User: How can a nanobody grip a ferredoxin at a site made of cysteine-rich loops, small hydrophobic side chains and a few polar groups? Here are the sequences.

Target ferredoxin: MDKKIKKIKINEDICIGCGACGITAPEAFGYDNERAKATVKEGAEDTDNEKIKEAVRRCPVQAISIEE

Starting nanobody: QVQLVESGGGSVQAGGSLRLSCAASGNTSNIIWMGWFRQGPGKEREGVASIMIFYGNIYYTDSVKGRFTISQDNAKNTIYLQMNSLKPEDTAMYFCAGLVLYYDYYGDPYSDFYWGRGTQVTVSS

Backbone model:
């Protein structure tokens, strides 16, 4: 059983705005249309951690970091 | 499946211009985002510019703002990158990427990235 995620961050300076993370882990990631950037939803760390880790792996610019 | 083919790369003197194209083929109706990435010698791949196909939201990395312009021709499933005022630092292999939206058996959405093979841009001083 993998460690639980304690914190999720998005580096908005490098986020390319593709929206893939919100498709992969919709309970954890949202999207700010005005800024064209991904966001972390309130309580995201308590959602499906395997989907969050997949979103991290799939990010084409490695803008998502997690702390376990 | 989706295929992406870049074209328009080449060699140019500093201050010059190039226009890259990326044509998508195959099952293109569900491409929701396309973008340009580049990888210079000995460097990590970085995002350059991108566009949300249906909403039109555009991203540029800071180092290219004001010099590069991304655009799309939806009838041709093609995006372009107009690169003006080129600098030696822009030398890189430029890749096109597309994000395709799919639905699984239960109707739940998922996505995959597709990548072109790249086109070389070389800017000499």
């Amino acid at each position: 059983m993998d460690k639980k995620i304690k914190k999720i961050k998005i580096n908005e300076d490098i986020c390319i705005g593709c929206g893939a993370c919100g498709i992969t882990a919709p309970e954890a990631f949202g999207y700010d249309n005005e800024r064209a950037k991904a966001t972390v939803k309130e309580g995201a760390e308590d959602t499906d951690n395997e989907k969050i880790k997949e979103a991290v792996r799939r990010c084409p610019v490695q803008a998502i970091s997690i702390e376990e | 499946q989706v295929q992406l083919v870049e074209s328009g790369g080449g060699s140019v003197q500093a201050g010059g211009s190039l226009r890259l194209s990326c044509a998508a083929s195959g099952n293109t109706s569900n491409i929701i985002w396309m973008g340009w990435f580049r990888q210079g010698p000995g460097k990590e791949r970085e995002g350059v510019a991108s566009i949300m196909i249906f909403y039109g939201n555009i991203y540029y990395t800071d180092s290219v703002k004001g010099r590069f312009t991304i655009s799309q021709d939806n009838a041709k499933n093609t995006i372009y990158l107009q690169m003006n005022s080129l600098k030696p630092e822009d030398t890189a292999m430029y890749f096109c990427a597309g994000l395709v939206l799919y639905y699984d058996y239960y109707g739940d959405p998922y996505s995959d990235f597709y990548w072109g093979r790249g086109t070389q841009v070389t800017v000499s001083s």

Reply: It has to cover the nonpolar surface while finding partners for the polar groups it buries. Every structure here is computed, and every verdict on binding rests on a prediction of the interface rather than a measurement. All edits are in the binder, which is numbered sequentially, without an antibody scheme.

User: What does F113Y do?

Reply: Phe113, in CDR3, rests against the target's Cys18, Ala20 and Pro60. With tyrosine, predicted affinity falls. The Cys18 contact is lost, perhaps because the added hydroxyl shifts the ring on this nonpolar patch.

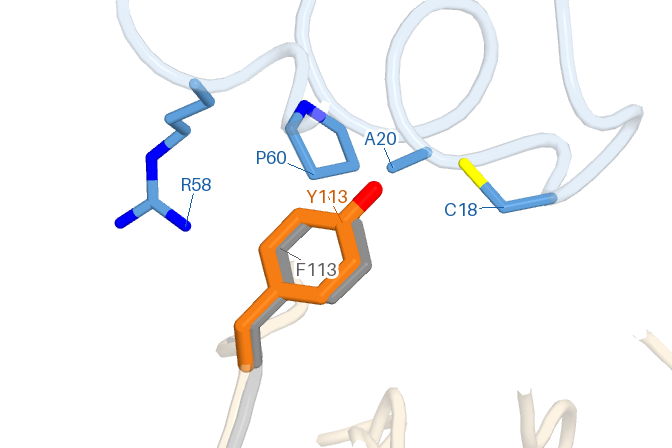
F113Y beside Cys18, Ala20 and Pro60, with the old side chain gray, the new one orange and target residues blue. Only one of the repeated predictions is pictured each time, with dashes for its possible hydrogen bonds; a bond that most other predictions lack is treated as absent in the text.

User: And W33M, in CDR1?

Reply: Trp33 covers the target's Ile16 and Cys18. The edit is expected to reduce affinity. Methionine keeps only Cys18, and although the binder's Met52 now reaches that cysteine too, its Ser50 and Asn57 lose their hydrogen bonds to the target backbone. The broad indole probably helps seat its neighbors.

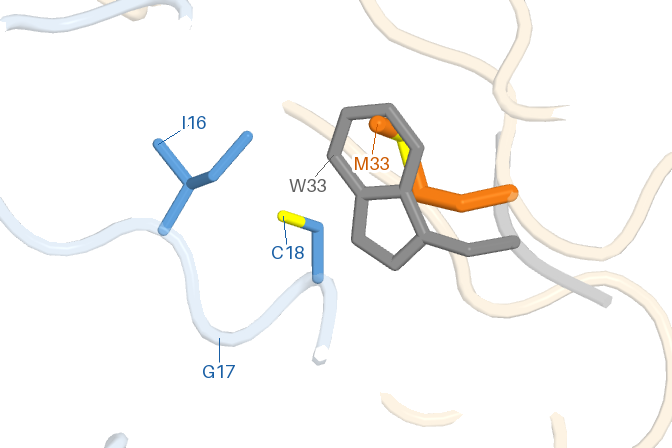
W33M with the target's Ile16, Gly17 and Cys18.

User: How about F113H?

Reply: This again replaces the ring lying on the target's Cys18, Ala20 and Pro60, and predicted binding is weaker. Histidine retains only Pro60. Like tyrosine, it seems too polar for the patch.

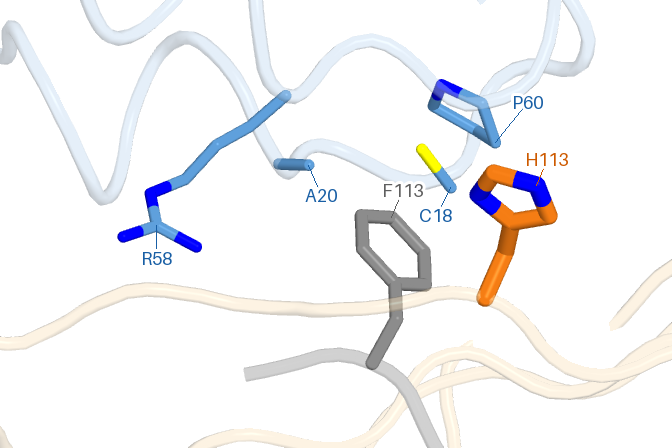
F113H near the target's Cys18, Ala20 and Pro60.

User: What happens with L99G?

Reply: Leu99, in CDR3, touches the target's Cys18 and Ala20. The design is far less likely to bind, by the model. No reliable pose emerges, but removing the side chain plausibly leaves a cavity.

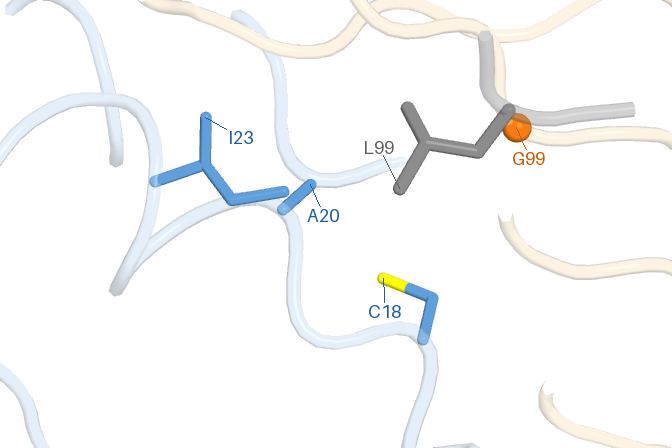
L99G with the target's Cys18, Ala20 and Ile23.

User: And L99V?

Reply: Valine replaces the same leucine over the target's Cys18 and Ala20. Predicted affinity falls sharply, and the pose is uncertain. Hydrophobicity alone seems insufficient, as valine may lack the reach.

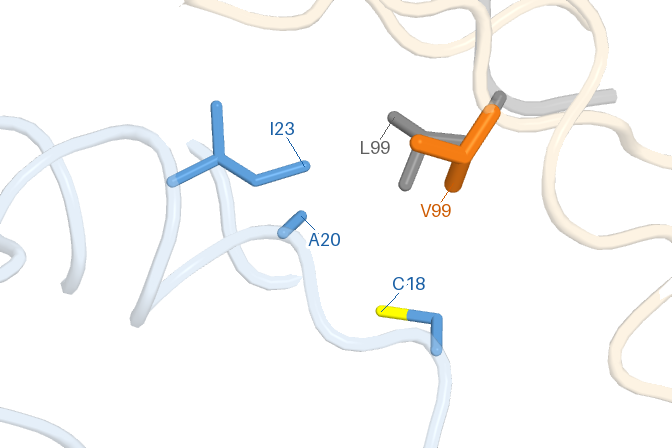
L99V beside the target's Cys18, Ala20 and Ile23.

User: What about Y59W+D112V?

Reply: Tyr59, in CDR2, leans on the target's Ile16, while Asp112, in CDR3, forms a salt bridge with its Arg58. Predicted binding is weaker, with no dependable placement. Valine cannot pair with a charge and tryptophan adds bulk, so either could be responsible.

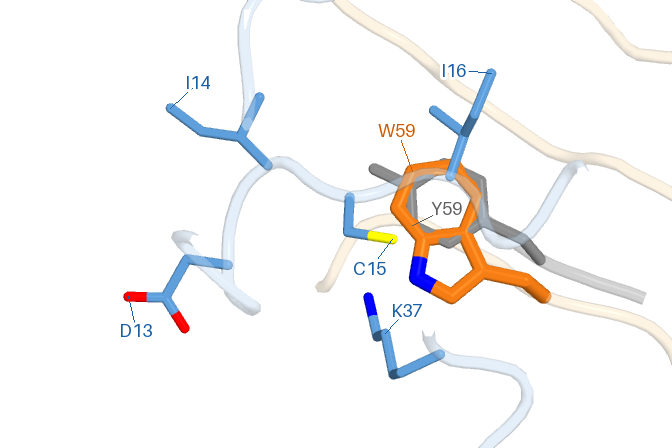
Y59W near the target's Cys15, Ile16 and Lys37.

User: What does S111A change?

Reply: Ser111, in CDR3, touches the target's Ile23, and its backbone hydrogen-bonds to Arg58. The design is less likely to bind, by the model. Alanine keeps the Ile23 contact but loses the bond. Since alanine has the same backbone groups, a shift in the loop may be the cause.

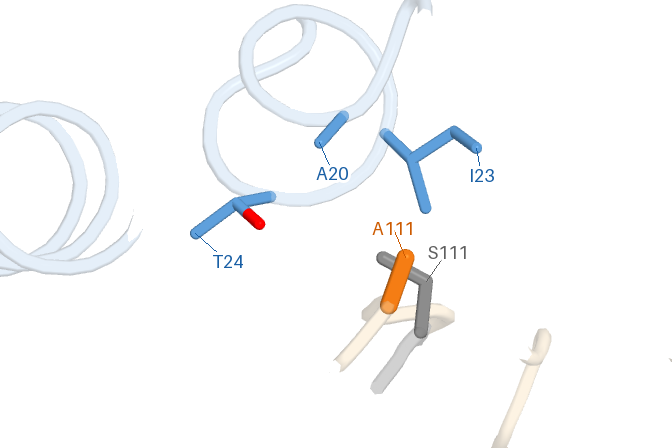
S111A with the target's Ala20, Ile23 and Thr24.

User: And M52Y+Y59F, both in CDR2?

Reply: Met52 lies against the target's Tyr31, and Tyr59 against its Ile16. The pair is expected to reduce affinity greatly, and the model cannot settle on a complex. A rigid ring may fit poorly at 52, though the hydroxyl lost at 59 could also matter.

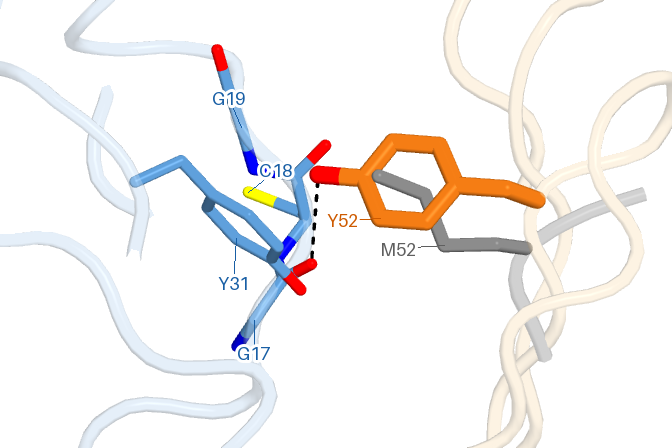
M52Y beside the target's Gly17, Cys18 and Tyr31.

User: How does I32W fare?

Reply: Ile32, in CDR1, only grazes the target's Ile23. Predicted affinity drops. With no trustworthy pose, the contacts offer no explanation.

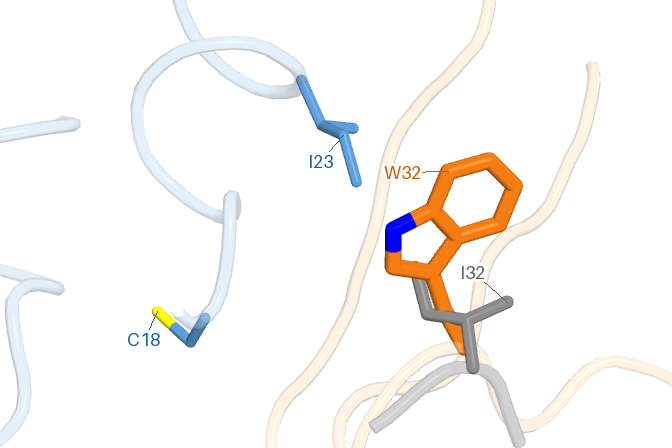
I32W with the target's Cys18 and Ile23.

User: What about S50D?

Reply: Ser50, in CDR2, hydrogen-bonds to the backbone of the target's Ile16. Predicted binding is much weaker, and the arrangement is unresolved. Aspartate probably buries a charge where a small hydroxyl fits, and it normally cannot donate a hydrogen bond.

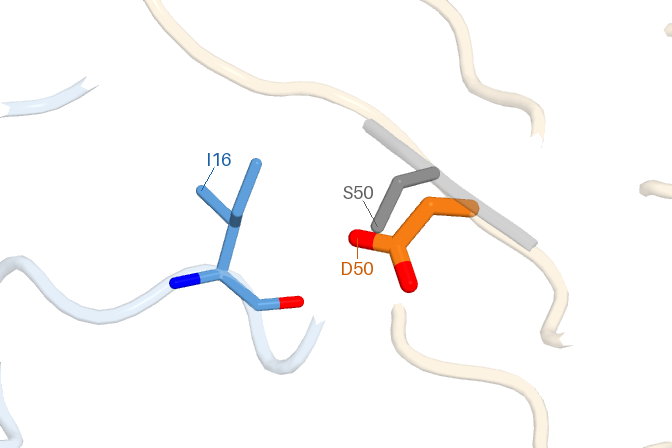
S50D next to the target's Ile16.

User: And L99I+P109L, in CDR3?

Reply: Leu99 covers the target's Cys18 and Ala20, and Pro109 just brushes its Ile23. This design is much less likely to bind, by the model, and has no clear pose. Isoleucine branches near the backbone, as valine does, which may spoil the fit, but losing proline could also loosen the loop. None of these edits is kept, so the start remains the best design so far.

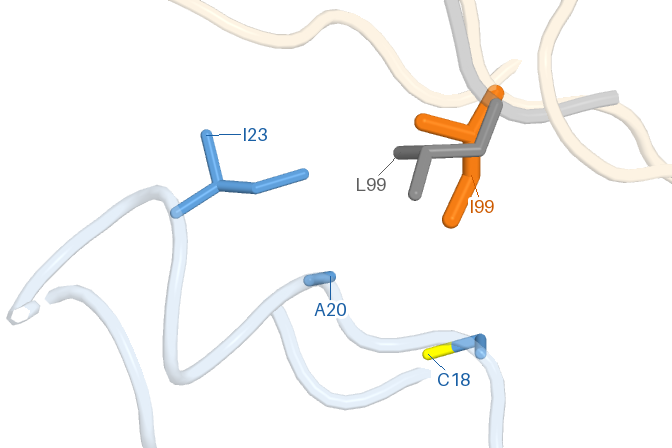
L99I with the target's Cys18, Ala20 and Ile23.

User: What does M52R do?

Reply: Met52 contacts the target's Tyr31. With arginine, predicted affinity rises, making this the best design so far. Arg52 keeps that contact and adds a hydrogen bond to the target's Asn33. Its flexible stem probably stands in for methionine while its tip reaches a polar partner.

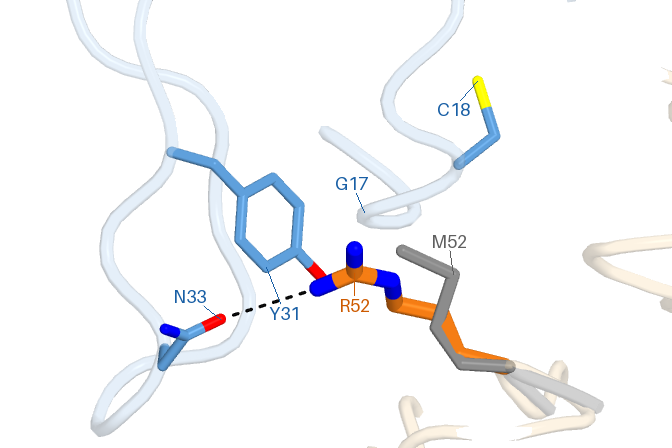
M52R beside the target's Cys18, Tyr31 and Asn33.

User: What if Y59T is added to that?

Reply: Tyr59 rests on the target's Ile16. The edit is expected to enhance affinity and is carried forward with M52R. Threonine trades the ring's packing for a hydrogen bond to the Ile16 backbone, suggesting that a compact side chain suits this spot.

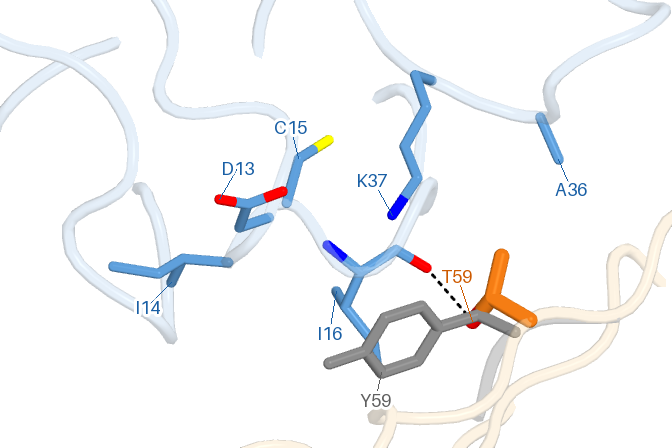
Y59T with the target's Ile16, Ala36 and Lys37.

User: And R52F+D112N?

Reply: Arg52 engages the target's Tyr31 and Asn33, and Asp112 pairs with its Arg58. Predicted affinity plunges relative to the best design so far, so both edits are dropped. The pose is unreliable, but phenylalanine cannot supply arginine's hydrogen bond and asparagine cannot form the salt bridge. Either loss may contribute.

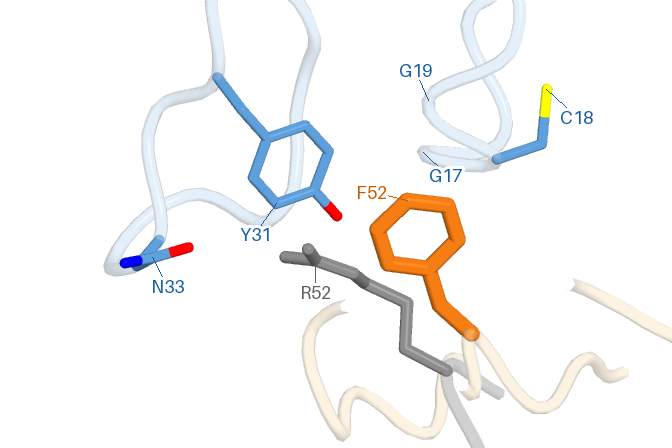
R52F near the target's Cys18, Tyr31 and Asn33.

User: How about F54R+T59V, in CDR2?

Reply: Phe54 has no persistent contact with the target, while Thr59 hydrogen-bonds to the backbone of its Ile16. Predicted binding is stronger, and this becomes the best design so far. Val59 gives up the bond and nestles against the target's Ile16 and Ala36, while Arg54 finds no lasting partner. Valine resembles threonine in shape, so size may matter more than the hydroxyl, although neither edit can be credited alone.

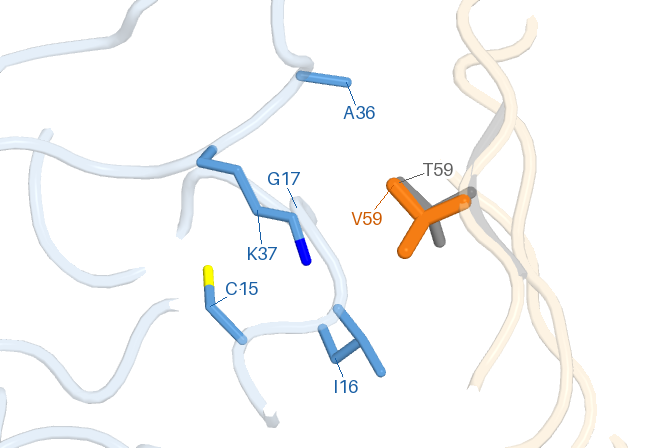
T59V with the target's Ile16, Ala36 and Lys37.

User: And R52Y+S111Y?

Reply: Arg52 meets the target's Tyr31 and Asn33, and Ser111 now touches only its Ile23. The design is far less likely to bind, by the model, and is set aside. No convincing complex forms. Either new ring might crowd the interface.

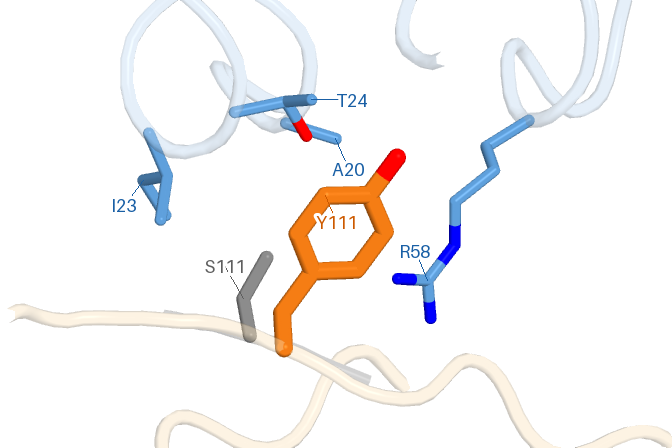
S111Y beside the target's Ala20, Ile23 and Arg58.

User: Which design is best overall?

Reply: The one carrying M52R+F54R+Y59V, which has a confidently modelled interface and much stronger predicted binding than the start.

Final nanobody: QVQLVESGGGSVQAGGSLRLSCAASGNTSNIIWMGWFRQGPGKEREGVASIRIRYGNIVYTDSVKGRFTISQDNAKNTIYLQMNSLKPEDTAMYFCAGLVLYYDYYGDPYSDFYWGRGTQVTVSS

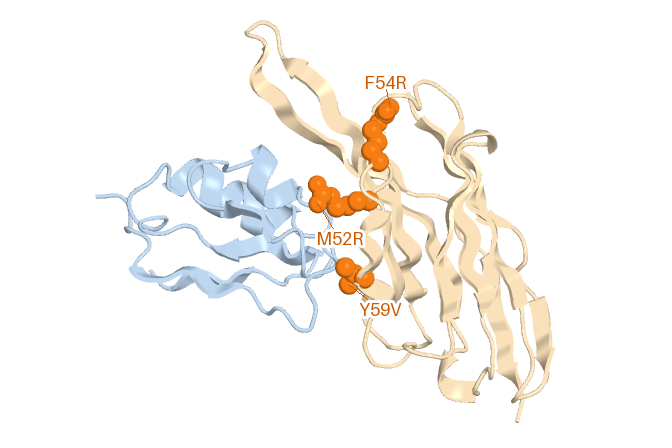
The final complex, with the target pale blue, the binder pale orange and side chains that differ from the start as orange spheres.

User: So what does this target want from a binder?

Reply: The predictions favor a closely fitted nonpolar center, with binder Leu99 and Phe113 over the target's Cys18 and Ala20, and binder Trp33 across its Ile16, Gly17 and Cys18. The binder's Phe37, Arg45 and Trp115 meet the target's Pro60, and its Leu101 meets Ile23, though no edit probes those positions.

Around that center, they favor a small hydroxyl at binder position 50 for the target's Ile16 backbone, a long hydrogen-bond donor at 52 for its Asn33, and compact valine or threonine at 59. Serine is preferred to alanine at 111. An acid at 112 facing the target's Arg58 looks worth keeping, though it is never edited alone.

They disfavor shortening Leu99, making the ring at 113 more polar, replacing Trp33 with methionine, and placing aspartate at 50 or tryptophan at 32. Aromatic rings at 52 also look risky, but that evidence comes only from paired edits.